# Redesigning a nanobody against a PKD domain-containing protein

The starting design is a 121-residue nanobody (VHH) that has no reliably defined position on its target, a PKD domain-containing protein from Bacteroidota. Every structure and binding outcome here is computed, not measured.

Target sequence: MQNLIKNTLAFVSIIALTTFSACSKSEETPQSVETYFTPIAAFAFTMEEKNGSMLVTFTNTSSYADTYKWEFGDGNSSASGSPTHVYPIPVTKPKLYTIVLTASHSENGLSNKSSRILTINPPE

Starting nanobody: EVQLVESGGGLVQAGGSLRLSCAASGRTFSIYIMGWFRQAPGKERTFVARINVGDGSTYYADSVKGRFTISRDNAKNTVYLQMNSLKPEDTAIYYCAAYLDVGLHVFQRYWGQGTQVTVSS

Backbone model:
Amino acid sequence: MQNLIKNTLAFVSIIALTTFSACSKSEETPQSVETYFTPIAAFAFTMEEKNGSMLVTFTNTSSYADTYKWEFGDGNSSASGSPTHVYPIPVTKPKLYTIVLTASHSENGLSNKSSRILTINPPE
Amino acid sequence: EVQLVESGGGLVQAGGSLRLSCAASGRTFSIYIMGWFRQAPGKERTFVARINVGDGSTYYADSVKGRFTISRDNAKNTVYLQMNSLKPEDTAIYYCAAYLDVGLHVFQRYWGQGTQVTVSS
């Protein structure tokens, strides 16, 4: 299954090599064609209050990508695969930040984005 | 289908320059990226540079930044690799690649047959 993306397919269609027992002999031809998909940008996060600030830990769950850019919604960014970031805890009203992850493949230039709104609440 | 033909390889002394060309023919309207890879003896093929056909943006491997320049002649479906300040570690077979958008979010990569570049010290 995992080698599906790395395999070069002689056929133009979207394919799992394993779903069809096509004759493999014709695929031994030297001019194999490699198939690529657009990156899927995806992430999860957890938050932990620490020393009056909010420590957010991001987990990158992207596919078909090798290069990343995080925009933390406060003017800061990171190229780390799975960064952490610290936000101030607001005094009276919730503060919203738009988090954007861009996932790219450096060699083929394909990219995609995912965004989430992160809400940091004041203390009760 | 796309056919890619590289040219311009050869023997050059360290510090010298070469210019590679790759001419594309066939289903060239589907090409969205052209680029170069290289393969040194006994090693895997590695990325060198690419250019986006639409907006002309470029991207380079760290090992060649500042020394190599990729460019494209849109009218001729031809991409070039200008290689300056060549080093012995640049010795490799250089392969042209084309990435085709074949619809439905599916992309395919095609290779040329390669051209030898040898940098003597």

Numbering runs sequentially along each chain, without an antibody scheme. Each trial alters the working design, the best so far, and is compared with it.

## Trial 1

Q: What does Phe107Tyr + Gln108Ile do in the nanobody's CDR3 loop?

A: It comes out behind in the prediction. One replacement adds a hydroxyl and the other removes an amide, but neither design docks clearly enough for contacts to explain the result.

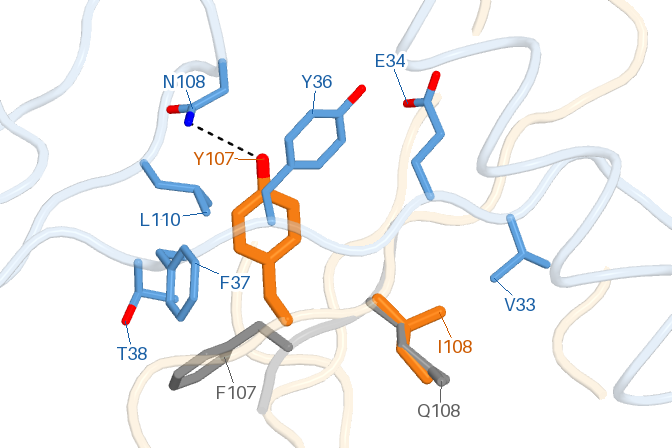
Phe107Tyr + Gln108Ile near target Val33, Tyr36 and Leu110, with old side chains gray, new ones orange and target residues blue. These views use one predicted model apiece and draw its polar contacts as dashes; the text counts only contacts that most of the models share.

## Trial 2

Q: How does Ile33His + Gln108His, in CDR1 and CDR3, fare?

A: The pair is expected to reduce affinity. With these two polar rings the placement remains uncertain, and neither can be singled out.

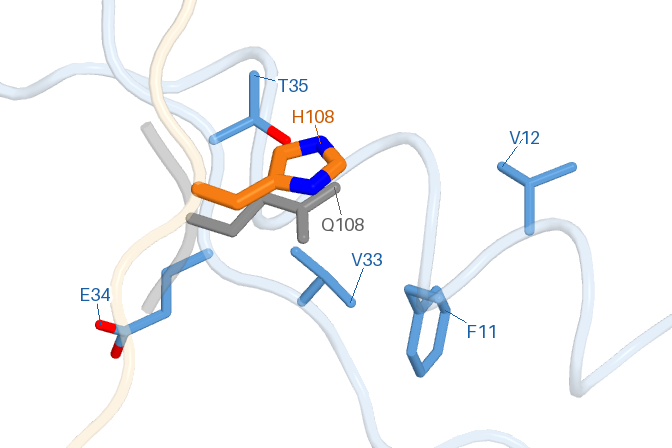
Gln108His near target Val33, Glu34 and Thr35.

## Trial 3

Q: What follows from Ser30Arg in CDR1?

A: Predicted affinity falls. A small side chain becomes long and positive, but no dependable pose shows why that matters.

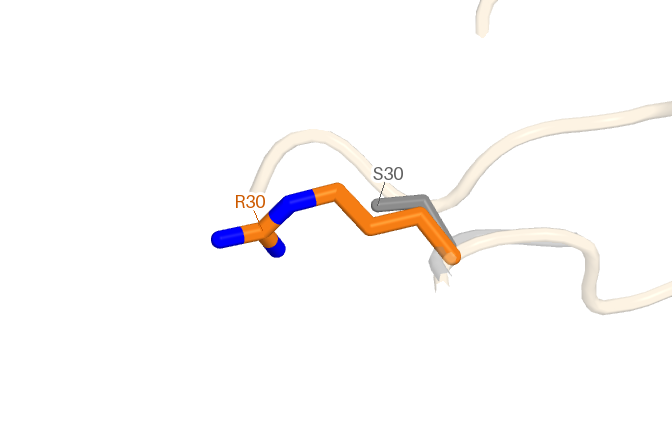
Ser30Arg, with no target residue close enough to draw.

## Trial 4

Q: How does Val102Leu + Arg109Asn in CDR3 compare?

A: The prediction puts it behind. The loop gains hydrophobic bulk and loses a charge, while its position stays unresolved.

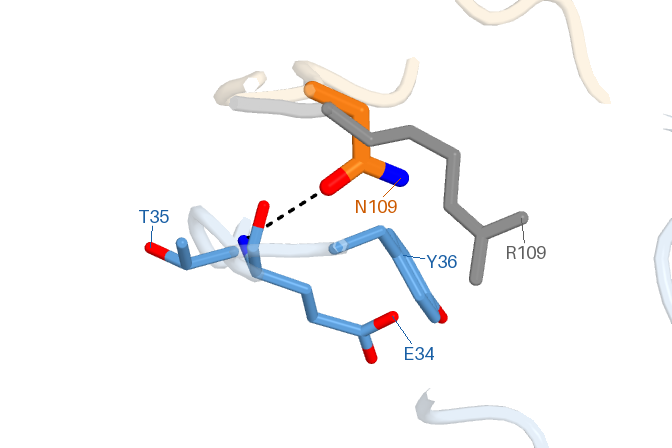
Arg109Asn near target Glu34, Thr35 and Tyr36.

## Trial 5

Q: What is the effect of Phe107Met in CDR3?

A: A reduction in affinity is expected. A flexible chain may substitute poorly for a rigid ring, though there are no reliable contacts to check.

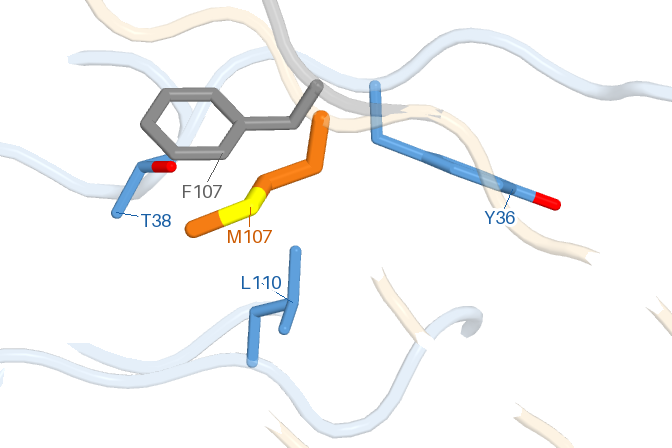
Phe107Met near target Tyr36, Thr38 and Leu110.

## Trial 6

Q: What happens with Ile33Ala + Gln108Glu?

A: This variant trails in the prediction. Trimming CDR1 while adding negative charge to CDR3 still gives no settled pose, so the cause is unclear.

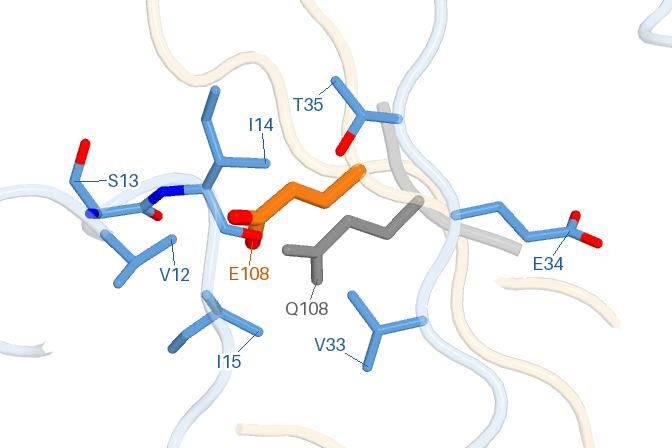
Gln108Glu near target Val33, Glu34 and Thr35.

## Trial 7

Q: How does Val106Ser in CDR3 perform?

A: It is expected to reduce affinity. Serine offers less hydrophobic surface, but the docking is too uncertain to identify a lost contact.

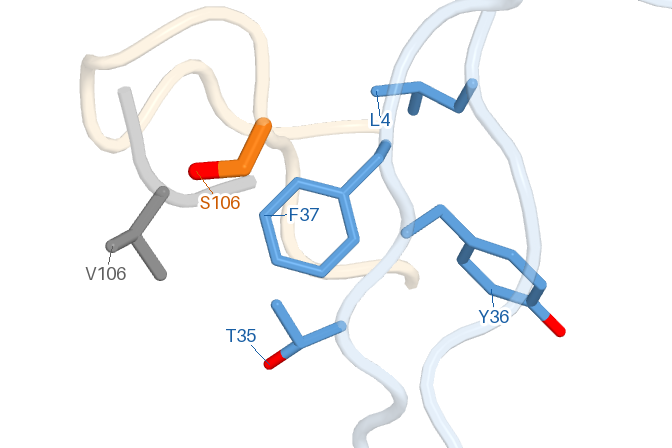
Val106Ser near target Thr35, Tyr36 and Phe37.

## Trial 8

Q: What does Tyr99Leu in CDR3 do?

A: It comes out ahead in the prediction and becomes the working design. A defined pose emerges, with Leu99 resting against target Tyr36 and Leu110. The smaller, nonpolar leucine probably fits this hydrophobic patch better than tyrosine.

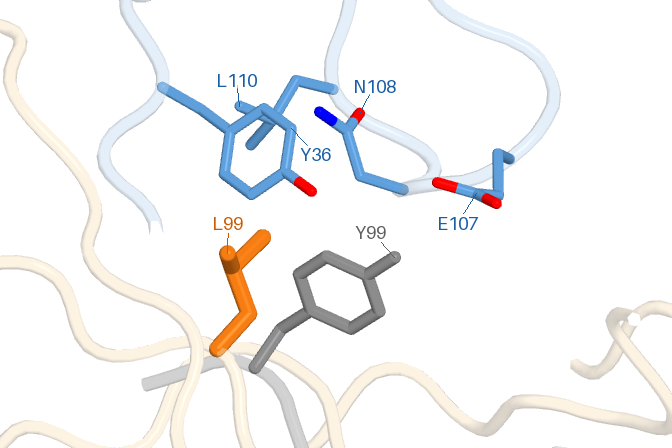
Tyr99Leu near target Tyr36, Asn108 and Leu110.

## Trial 9

Q: What comes of His105Phe in CDR3?

A: Predicted affinity is about level, and the working design keeps histidine. Both residues hydrogen-bond to target Thr38 through their own backbone, which may explain why exchanging rings matters little.

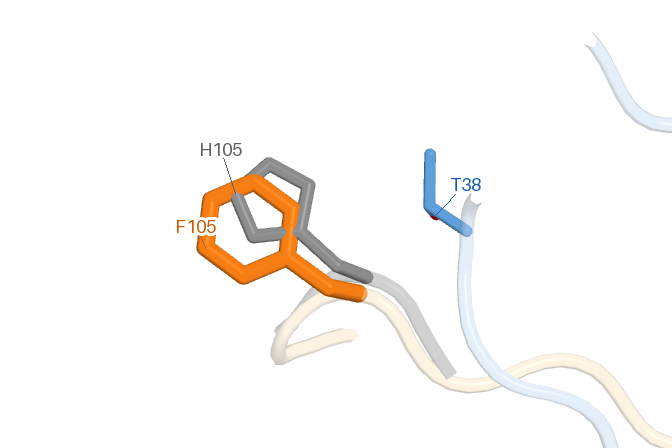
His105Phe beside target Thr38.

## Trial 10

Q: How does Asn52Leu + Leu104Val, in CDR2 and CDR3, fare?

A: It falls far behind in the prediction, and the defined pose disappears. Neither original residue touches the target consistently, so direct contacts do not explain the drop.

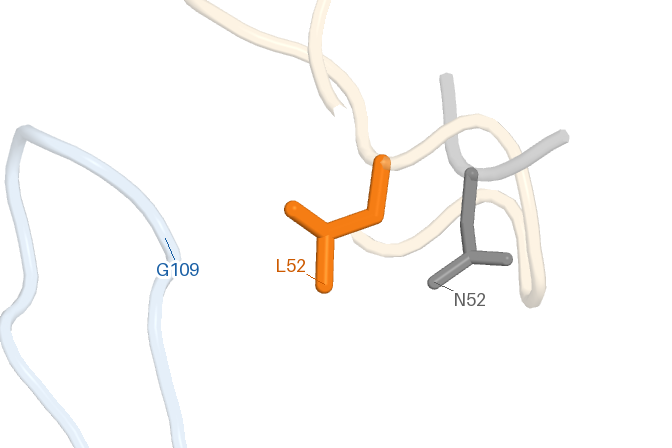
Asn52Leu beside target Gly109.

## Trial 11

Q: What about Asn52Leu + His105Phe?

A: This combination is expected to reduce affinity. The pose becomes uncertain, including the backbone bonds to target Thr38. Since His105Phe alone is neutral, Leu52 or the pairing seems unsuited to this version of the nanobody.

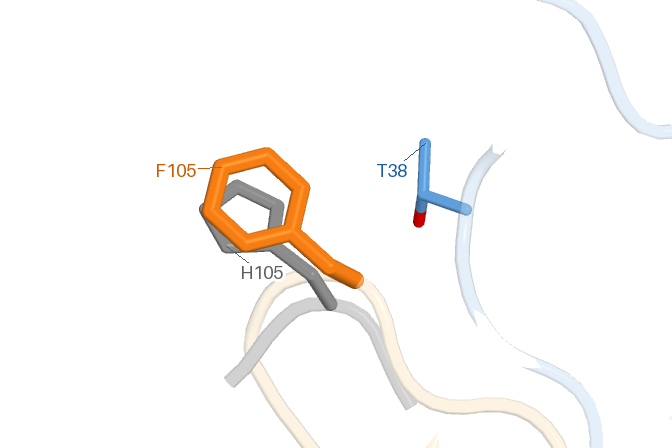
His105Phe near target Thr38.

## Trial 12

Q: What results from Ser30Arg + Ile33Gly in CDR1?

A: The pair is expected to enhance affinity, and both replacements are carried forward. Position 30 has no persistent contact before or after, and Gly33 gives up isoleucine's packing against target Gly109.

Other contacts rearrange. Target Glu107 loses its packing with nanobody Phe37, its backbone hydrogen bond from Arg50 and its salt bridge with Arg109. Instead, nanobody Phe47 and Arg50 lie against it, and Tyr59 meets target Ser106. Removing bulk may let this target loop reseat, but neither replacement is tested alone in this background.

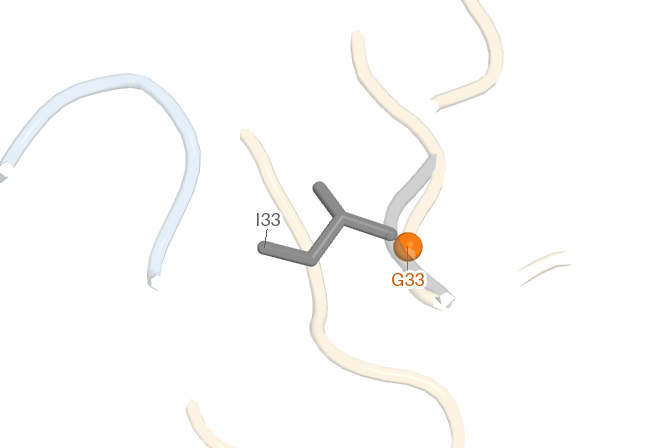
Ile33Gly, with no target residue near enough to draw.

## Trial 13

Q: What does Arg109Asn do alone in CDR3?

A: Predicted affinity drops sharply, and the pose loses definition. Nanobody Arg109 pairs backbones with target Glu34, and both hydrogen-bonds to and lies against target Tyr36. Asparagine is probably too short to reproduce those side-chain contacts.

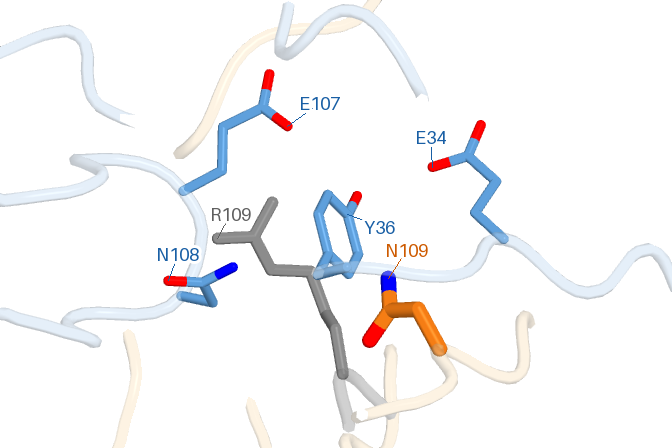
Arg109Asn near target Glu34 and Tyr36.

## Trial 14

Q: How does Arg50Asn + Gln108His, in CDR2 and CDR3, compare?

A: It comes out far behind in the prediction, without a dependable pose. Nanobody Arg50 hydrogen-bonds to the backbone of target Ser106 and lies along target Glu107, Asn108 and Gly109, while nanobody Gln108 touches target Val33. Disturbing either site could be responsible.

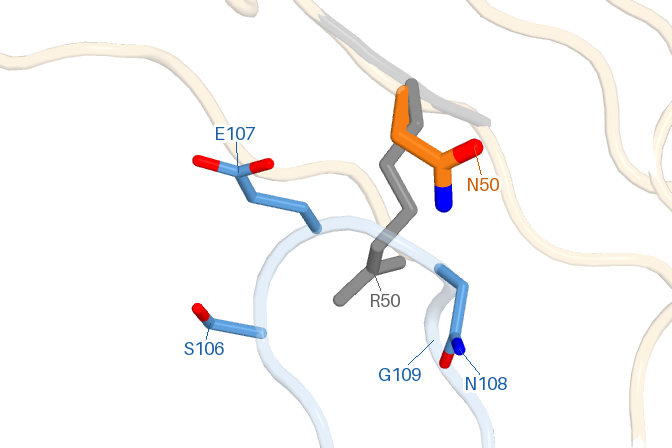
Arg50Asn near target Ser106, Glu107, Asn108 and Gly109.

## Trial 15

Q: What is the effect of Asn52Leu alone in CDR2?

A: It is expected to enhance affinity and joins the working design. Asparagine's hydrogen bond to the backbone of target Gly109 gives way to leucine packing on that residue, which nanobody Arg50 stops touching. Glycine leaves its backbone accessible to a nonpolar neighbor. The earlier Leu52 variants retain Ile33, so crowding near target Gly109 might explain the contrast, although each also carries another replacement.

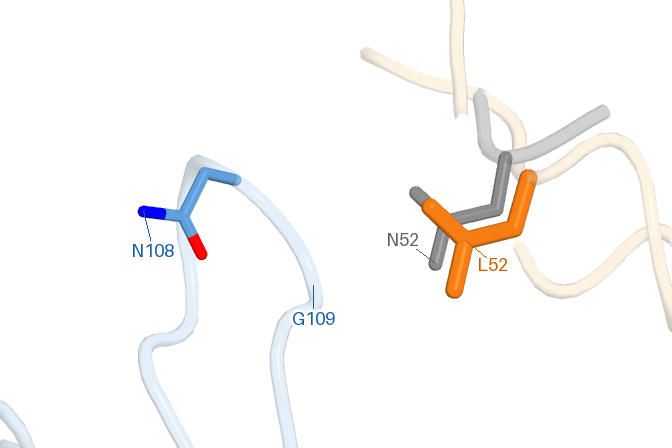
Asn52Leu near target Asn108 and Gly109.

## Trial 16

Q: What follows from Leu99His + Phe107Met in CDR3?

A: The prediction places it far behind, with no clear docking position. Nanobody Leu99 and Phe107 both press against target Tyr36 and Leu110. Leu99 also touches target Asn108, and Phe107 pairs backbones with Tyr36. A polar ring and a flexible chain probably disrupt this cluster, though their shares cannot be separated.

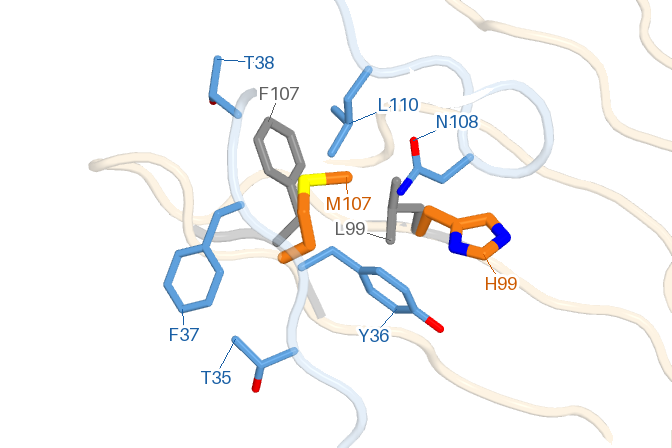
Leu99His + Phe107Met near target Tyr36, Asn108 and Leu110.

## Trial 17

Q: How does Asp101Arg + His105Asn in CDR3 perform?

A: It comes out ahead in the prediction, and the working design takes both replacements. Asn105 retains histidine's backbone pairing and packing with target Thr38 and adds a side-chain hydrogen bond to it. Position 101 reverses charge without lasting target contact in either form. The new bond plausibly helps, but its contribution is not isolated.

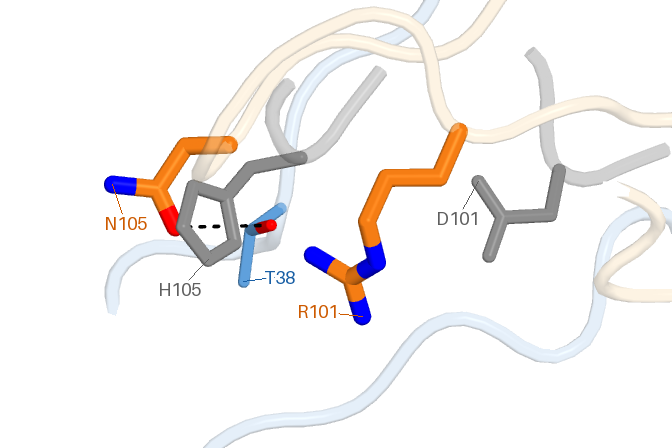
Asp101Arg + His105Asn, shown with target Thr38.

## Trial 18

Q: What happens with Arg109Ile in CDR3?

A: A large reduction in affinity is expected, and the pose becomes unreliable. Nanobody Arg109 now forms a salt bridge with target Glu34, alongside their backbone pairing and its hydrogen bond and packing with target Tyr36. Isoleucine, like asparagine, lacks arginine's reach and charge, suggesting that this site needs one or both.

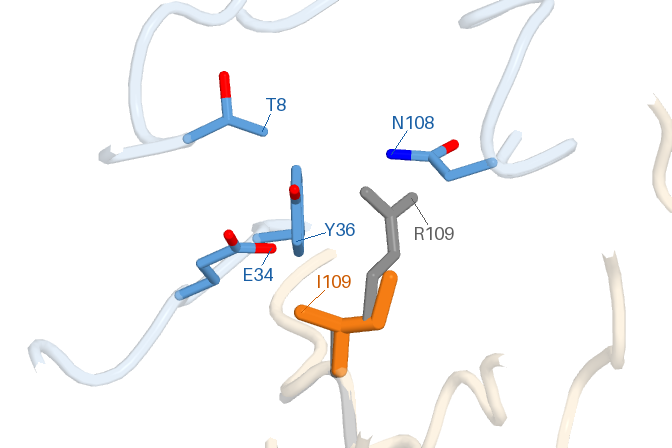
Arg109Ile near target Glu34 and Tyr36.

## The final design and what the target favors

The best design, from trial 17, carries Ser30Arg + Ile33Gly + Asn52Leu + Tyr99Leu + Asp101Arg + His105Asn. It comes out far ahead of the start in the prediction, with a well-defined modeled interface.

Final nanobody: EVQLVESGGGLVQAGGSLRLSCAASGRTFRIYGMGWFRQAPGKERTFVARILVGDGSTYYADSVKGRFTISRDNAKNTVYLQMNSLKPEDTAIYYCAALLRVGLNVFQRYWGQGTQVTVSS

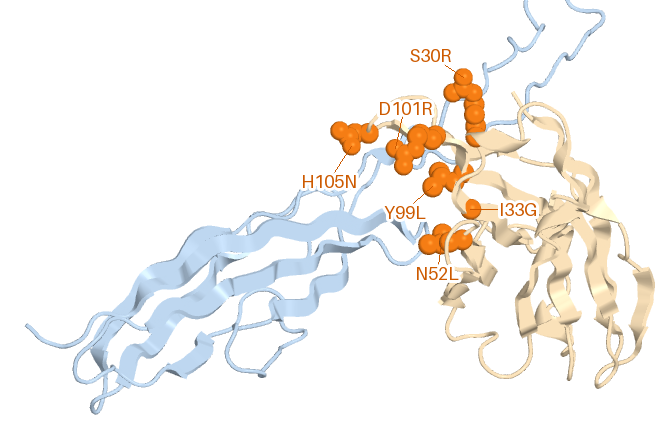
The final complex, with the target pale blue, the nanobody pale orange and side chains that differ from the start as orange spheres.

The predictions favor a CDR3 that runs alongside the target like an added strand, with nanobody Asn105, Phe107 and Arg109 pairing backbones with target Thr38, Tyr36 and Glu34, respectively. Between them, nanobody Val106 touches target Phe37 and Gln108 touches target Val33. Position 109 favors a long, positive side chain. Position 105 tolerates histidine or phenylalanine, while asparagine's amide offers extra hydrogen bonding.

Target Tyr36 and Leu110 favor hydrophobic cover from leucine at nanobody position 99 and phenylalanine at 107. Nanobody Tyr32 also packs against Leu110 and hydrogen-bonds to the backbone of target Gly109, where Leu52 sits well in designs with Gly33. The target loop at Ser106 and Glu107 is held by nanobody Arg50 and the aromatic rings of Phe47 and Tyr59.

The predictions argue against shortening nanobody Arg109, returning tyrosine to position 99, or substituting methionine at 107 or serine at 106. Evidence against altering Arg50 or Gln108, or putting histidine at 99, comes only from paired replacements and is less certain.